The target is a Rap1a/Tai family immunity protein from an unclassified Mesorhizobium.

Target sequence: MQIHAWRKSICLALMLSATPANSQNIVAFITGNDLNDFCMQSPIQVFGYLEGLVDGEVFEPQHYCLPEGVQIRQLKEVTCRFLQDHPESRQQPAPSLVRMSFRAAWPCP

Starting nanobody, numbered sequentially along the chain: EVQLVESGGGLVQTGDSLRLSCAASGSNVDLRNVAWFRQAPGKQRELVARVISGVVIEYADFAKVRFTISRDTAKQTVYLQMSSLRPEDTAVYYCAVSHRLRAYWGQGTQVTVSS

Backbone model:
Amino acid sequence: MQIHAWRKSICLALMLSATPANSQNIVAFITGNDLNDFCMQSPIQVFGYLEGLVDGEVFEPQHYCLPEGVQIRQLKEVTCRFLQDHPESRQQPAPSLVRMSFRAAWPCP
Amino acid sequence: EVQLVESGGGLVQTGDSLRLSCAASGSNVDLRNVAWFRQAPGKQRELVARVISGVVIEYADFAKVRFTISRDTAKQTVYLQMSSLRPEDTAVYYCAVSHRLRAYWGQGTQVTVSS
Repeated sequence: MQIHAWRKSICLALMLSATPANSQNIVAFITGNDLNDFCMQSPIQVFGYLEGLVDGEVFEPQHYCLPEGVQIRQLKEVTCRFLQDHPESRQQPAPSLVRMSFRAAWPCP
Repeated sequence: EVQLVESGGGLVQTGDSLRLSCAASGSNVDLRNVAWFRQAPGKQRELVARVISGVVIEYADFAKVRFTISRDTAKQTVYLQMSSLRPEDTAVYYCAVSHRLRAYWGQGTQVTVSS
């Protein structure tokens, strides 16, 4: 935790610093590793997670375009397959990986 | 499919109030995710207010005090109550709802606020 309490002061002396706690990174509560574990062990939690993610961004400019008639089970299958196929990326935040998987399956025109 | 029809727009004077309505057609549209956006001439469309997952309500800074989003789920209708209108609120107002994982947008209703 020694990123530095003094950091707020921007010391010209370049001695120490600290980042405010509410300086938000994208803290997905879970990573791709966590979501992949849910894919294998608890599929119902994946459905809820994906519904919440889509709900939170459905009106924002889109990086993916879900087709008419798409079902939540398809979202889960696309997500879980992508995670299975990309172990090298699973340390990333789960929302980022989910969006990448949807973009790959359903790119926007 | 879901179709949205906005109403309640028009020409009003500074200080007036308006209530916009957005009626959703289609079976079992639950209004868990709804929003109002606006677009003034020459500007990008911007969020006014939204409801997320049926529980979280978010307002743009300019709307926090003067505007209220609400829903009547039995009538499948979304409202935007606007008070203390200003010329800067002049825009086309769009309703949006999510249904079955997809966003649907209305055609927009014009609100013009004269001095």

Nothing here has been measured: the structures and the effects on binding are all computed predictions.

## Asparagine at 35

Does the A35N variant lose affinity for the target? Yes, predicted affinity falls far below that of the starting design, our first running best. The binder's A35, in CDR1, rests against F59, an aromatic residue in a target loop. With asparagine there, the model finds no convincing way to dock the nanobody. An amide is larger and more polar than alanine's methyl group, and probably a poor neighbor for the ring.

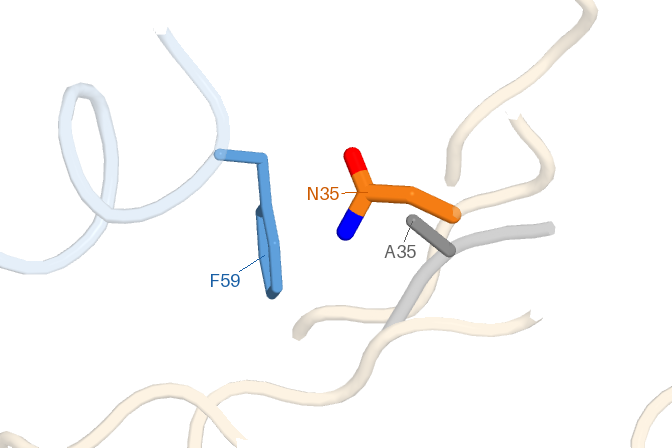
A35N beside the target's F59, with the old side chain in gray, the new one in orange and target residues in blue. Each close-up shows one of several predicted models, with close polar atoms joined by dashes; the text goes by what most predictions agree on, which may be fewer bonds.

## Lysine at 35

If we make A35K, do we lose affinity? Yes, the predicted loss is large. Lysine puts a long, charged chain where alanine meets the target's F59, and the pose again becomes uncertain. Both replacements add size and polarity together, so either property could be to blame.

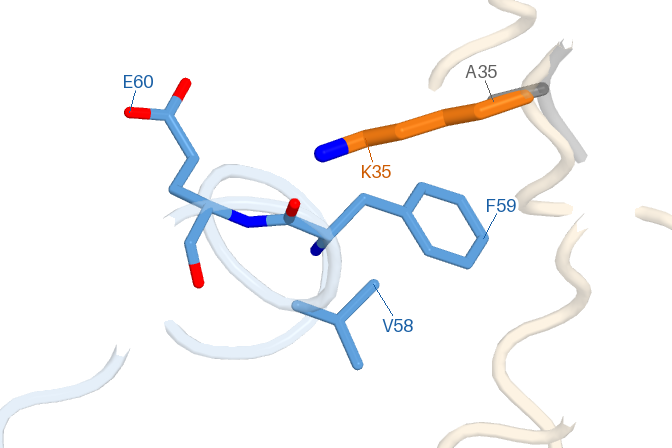
A35K laid onto the earlier design's pose, with the target's V58, F59 and E60.

## Leucine at 97

Which way does binding move for the V97L variant? Sharply downward, by prediction. The binder's V97, in CDR3, only grazes the target's F59, yet leucine leaves no dependable pose. So faint a contact does not explain the loss. Valine may instead help to position its binder neighbors A96 and S98, which both touch the target.

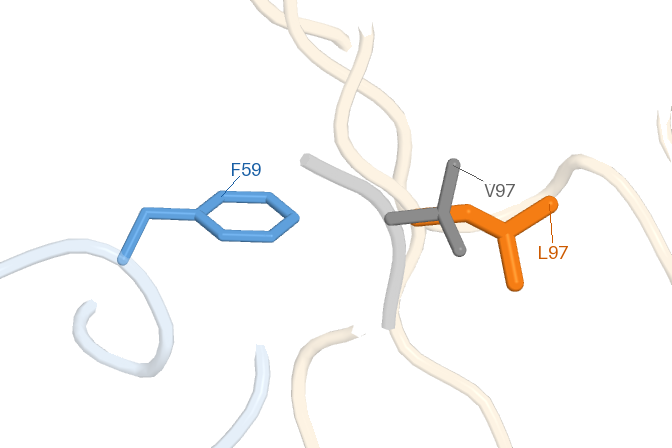
V97L with the target's F59.

## Isoleucine at 96

Does the A96I variant lose affinity? Yes, it is expected to bind far more weakly. A96, at the base of the binder's CDR3, also sits against the target's F59, and with isoleucine the complex cannot be modelled reliably. Hydrophobic side chains generally suit a phenyl ring, but this branched one may need more room than there is.

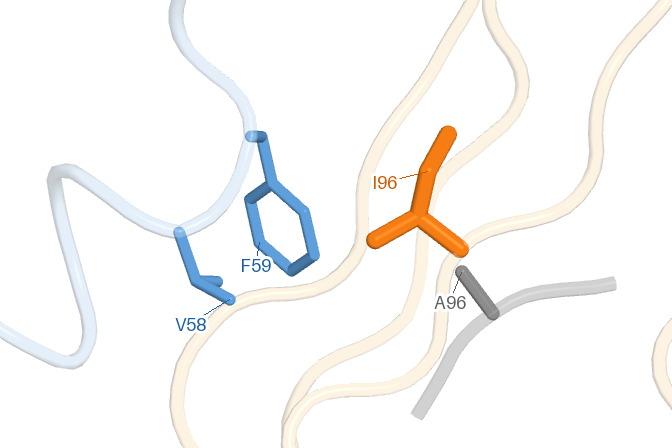
A96I with the target's V58 and F59.

## Tyrosine at 98

If we make S98Y, does affinity drop? Yes, steeply in the prediction. The binder's S98, in CDR3, lies against V58 in the same target loop as F59. Tyrosine keeps a hydroxyl but carries it on a large ring, and no clear binding pose emerges. The ring plausibly crowds a place where the two proteins approach closely.

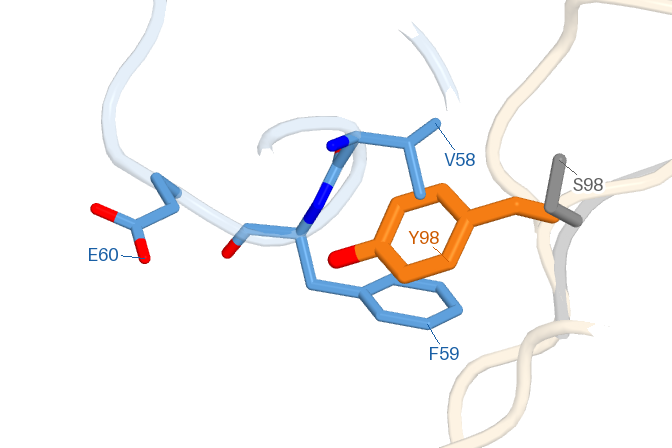
S98Y laid onto the earlier design's pose, with the target's V58, F59 and E60.

## Tyrosine at 33

In which direction does N33Y shift binding? Downward, and by a wide predicted margin. The binder's N33, in CDR1, hydrogen-bonds to the target's D55 and nestles against both D55 and F59. With tyrosine, the docking is unresolved. A compact amide can serve an acid and a ring at once, while tyrosine's hydroxyl probably reaches too far to do the same job.

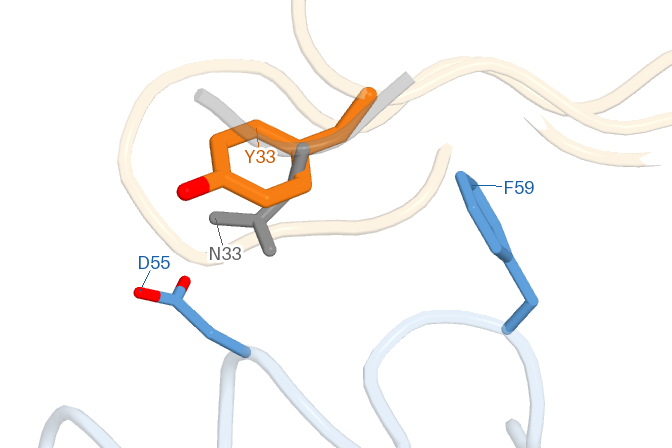
N33Y with the target's D55 and F59.

## Alanine at 98

Does the S98A variant lose affinity? Yes, predicted affinity is lower, though the loss is smaller than with tyrosine. Alanine removes only the hydroxyl from the binder serine that touches the target's V58, yet the model no longer settles on a pose. Crowding cannot account for this, so serine seems to offer something beyond small size.

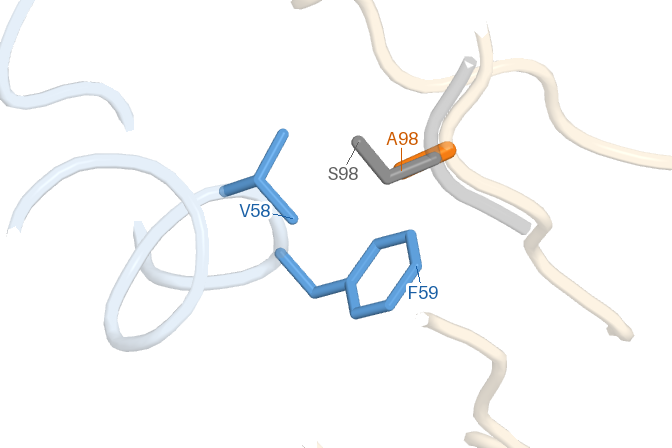
S98A with the target's V58 and F59.

## Methionine at 96

If we make A96M, do we lose affinity? Yes, the computed affinity falls a long way. Methionine is unbranched and more flexible than isoleucine, but putting it in place of the alanine beside the target's F59 also leaves the pose in doubt. That suggests trouble with added bulk, whatever its shape.

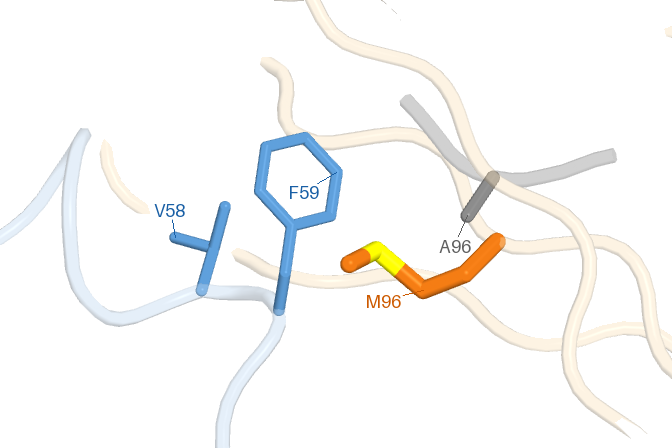
A96M with the target's V58 and F59.

## Arginine at 52

Which way does binding move for the I52R variant? Upward: predicted binding improves, and this becomes the running best. The binder's I52, in CDR2, only brushes D55 and G56 on a target helix, and arginine likewise just brushes G56.

The larger changes are nearby. The binder's N33 and R50 both gain hydrogen bonds to the backbone of the target's D55, and R50 now leans on F59, while the binder's S53 loses its hydrogen bond to D55. A positive charge may suit this acidic stretch, but the benefit seems to come through a resettling of the neighbors.

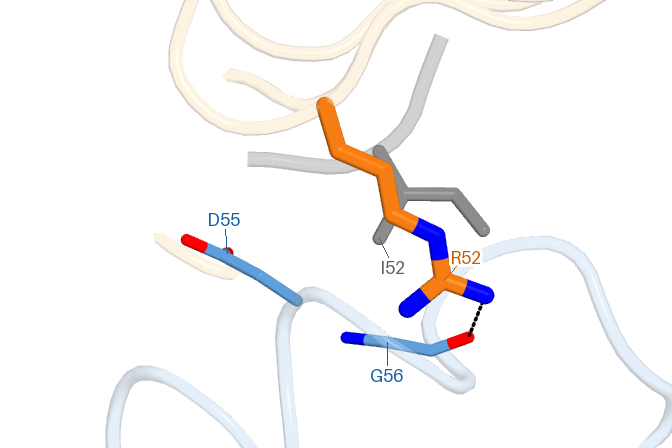
I52R with the target's D55 and G56.

## Phenylalanine at 101

Does adding L101F cost affinity? No, the variant gains predicted affinity and becomes the running best, carrying I52R with it. In the I52R design, the binder's L101, in CDR3, rests on the target's V54. Phenylalanine keeps that contact and also reaches E51, V70, I72 and L75. This mostly hydrophobic patch, formed by helix and loop residues, appears to have room for a broad ring that covers it better than leucine does.

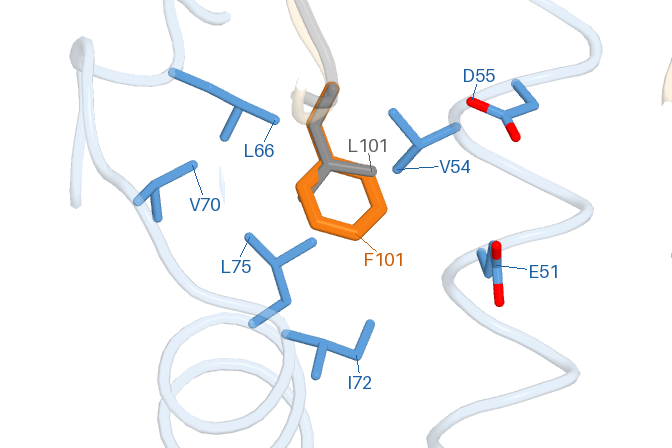
L101F with the target's E51, V54, D55, L66, V70, I72 and L75.

## Alanine at 98 in a new background

If we make S98A on top of I52R/L101F, do we lose affinity? Yes, predicted affinity falls. This time the pose holds, and alanine touches the target's V58 and F59 just as serine does, but the binder's N33 loses contact with F59. Serine shows no hydrogen bond to the target, so its hydroxyl may instead help organize the binder's own loops.

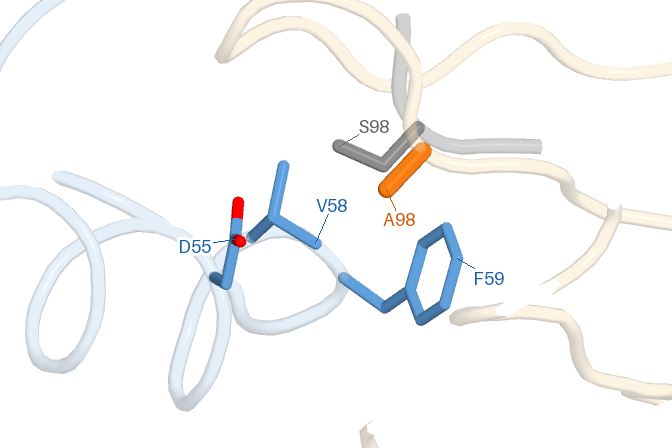
S98A with the target's D55, V58 and F59.

## Threonine at 103

In which direction does A103T shift binding? Strongly downward, according to the model. In the running best, A103 of the binder's CDR3 fits against the target's V58 and F59. Threonine adds a branch and a hydroxyl next to these nonpolar side chains, and no trustworthy pose remains. Even this modest addition may be too bulky or too polar.

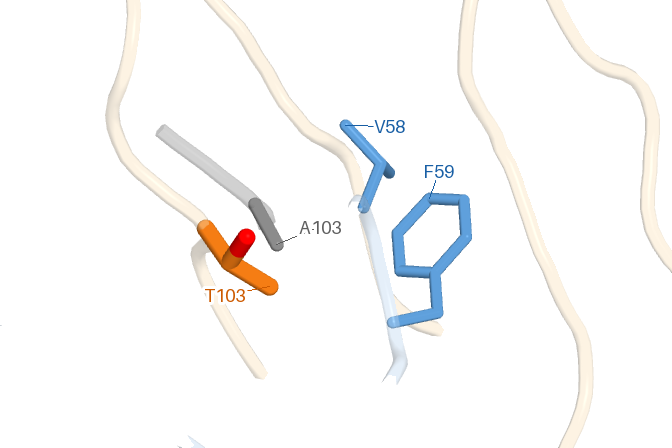
A103T with the target's V58 and F59.

## Serine at 96

Does the A96S variant lose affinity? Yes, a large loss is predicted. Serine is only a little bigger than the alanine touching the target's F59, yet the nanobody can no longer be placed with confidence. Burying a hydroxyl against the ring is probably costly. Taken with isoleucine and methionine, this suggests that position 96 needs to be both small and nonpolar.

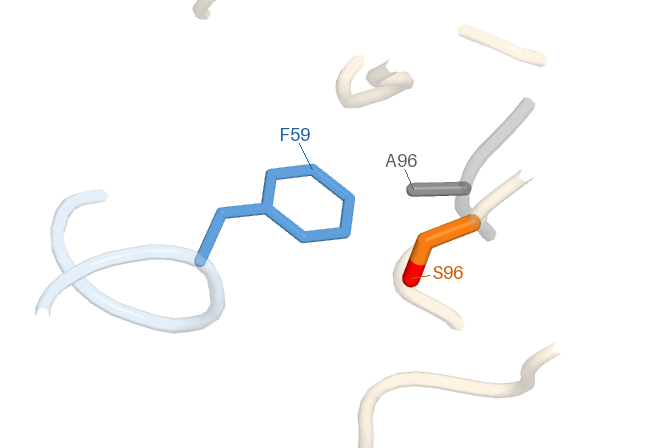
A96S with the target's F59.

## Glycine at 104

If we make Y104G, does affinity drop? Yes, the variant is expected to bind less well than the running best. Neither tyrosine nor glycine at this CDR3 position keeps a lasting contact with the target, so contacts offer no explanation. Trading a ring for flexible glycine may loosen the loop that presents the binder's F101 and A103.

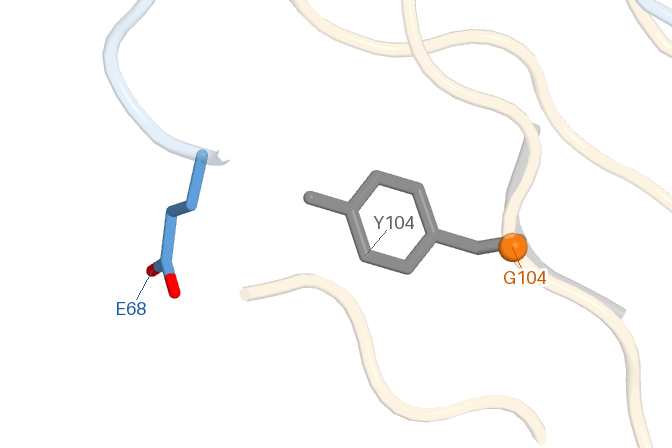
Y104G with the target's E68.

## Glycine at 53

Which way does binding move for the S53G variant? Upward: modelled binding improves, making I52R/S53G/L101F the running best. The binder's S53, in CDR2, has had no stable target contact since I52R, and glycine makes none either. Next door, however, the binder's R52 gains a hydrogen bond to the backbone of the target's G52. Glycine allows backbone angles that serine disfavors, which may let the arginine reach the helix.

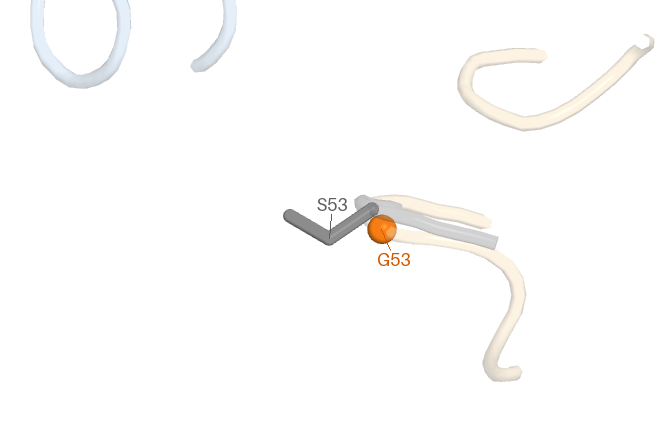
S53G, with no target residue close enough to be drawn.

## Glycine at 55

Does the V55G variant lose affinity? No, predicted affinity is about the same, and the mutation is not carried forward. Neither valine nor glycine at this CDR2 position engages the target consistently. The binder's R52 does lose its hydrogen bond to the backbone of the target's G52, a caution against crediting that bond alone for the gain from S53G.

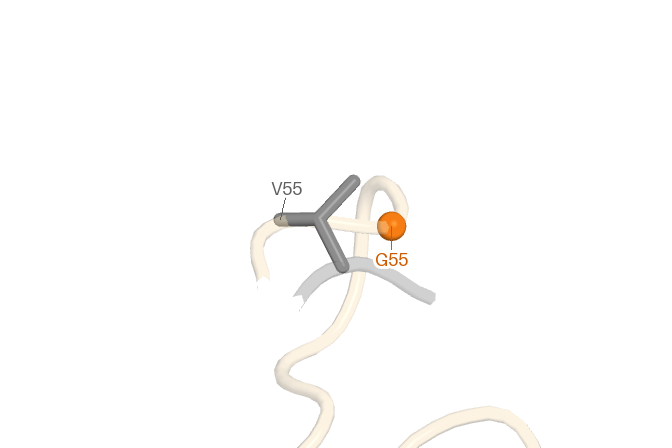
V55G, with no target residue near enough to be drawn.

## What this target wants from a binder

The best design overall is I52R/S53G/L101F. It is predicted to bind far better than the starting nanobody, with moderate confidence in the modelled interface.

Final sequence: EVQLVESGGGLVQTGDSLRLSCAASGSNVDLRNVAWFRQAPGKQRELVARVRGGVVIEYADFAKVRFTISRDTAKQTVYLQMSSLRPEDTAVYYCAVSHRFRAYWGQGTQVTVSS

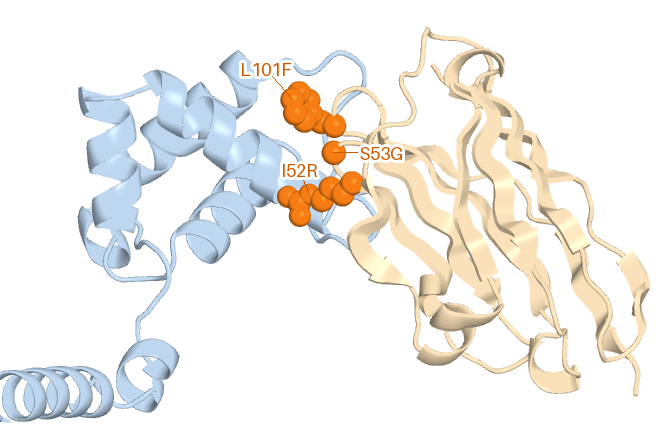
The whole final complex, with the target in pale blue, the binder in pale orange and the side chains that differ from the start as orange spheres.

The predictions favor a close fit around the target's F59. The binder surrounds it with N33, A35, R50, A96, S98 and A103, plus the framework aromatics F37 and W105, while S98 and A103 also touch the target's V58. Here the favored side chains are the compact ones already present: alanine at 35, 96 and 103, asparagine at 33 and serine at 98.

A larger side chain is favored at binder position 101, where phenylalanine spreads across the target's E51, V54, V70, I72 and L75. Beside it, the binder's R102 rests on the target's P67 and E68. Along the acidic helix, the predictions favor arginine at binder position 52 with glycine at 53. In that arrangement, the binder's R50 and R52 hydrogen-bond to the target backbone at D55 and G52, respectively.

The changes to avoid, by these predictions, are added bulk around the target's V58 and F59, polar replacements for the three alanines, and removal of the binder's S98 hydroxyl. The binder's V97 and Y104 also look worth keeping, although they make little or no contact with the target.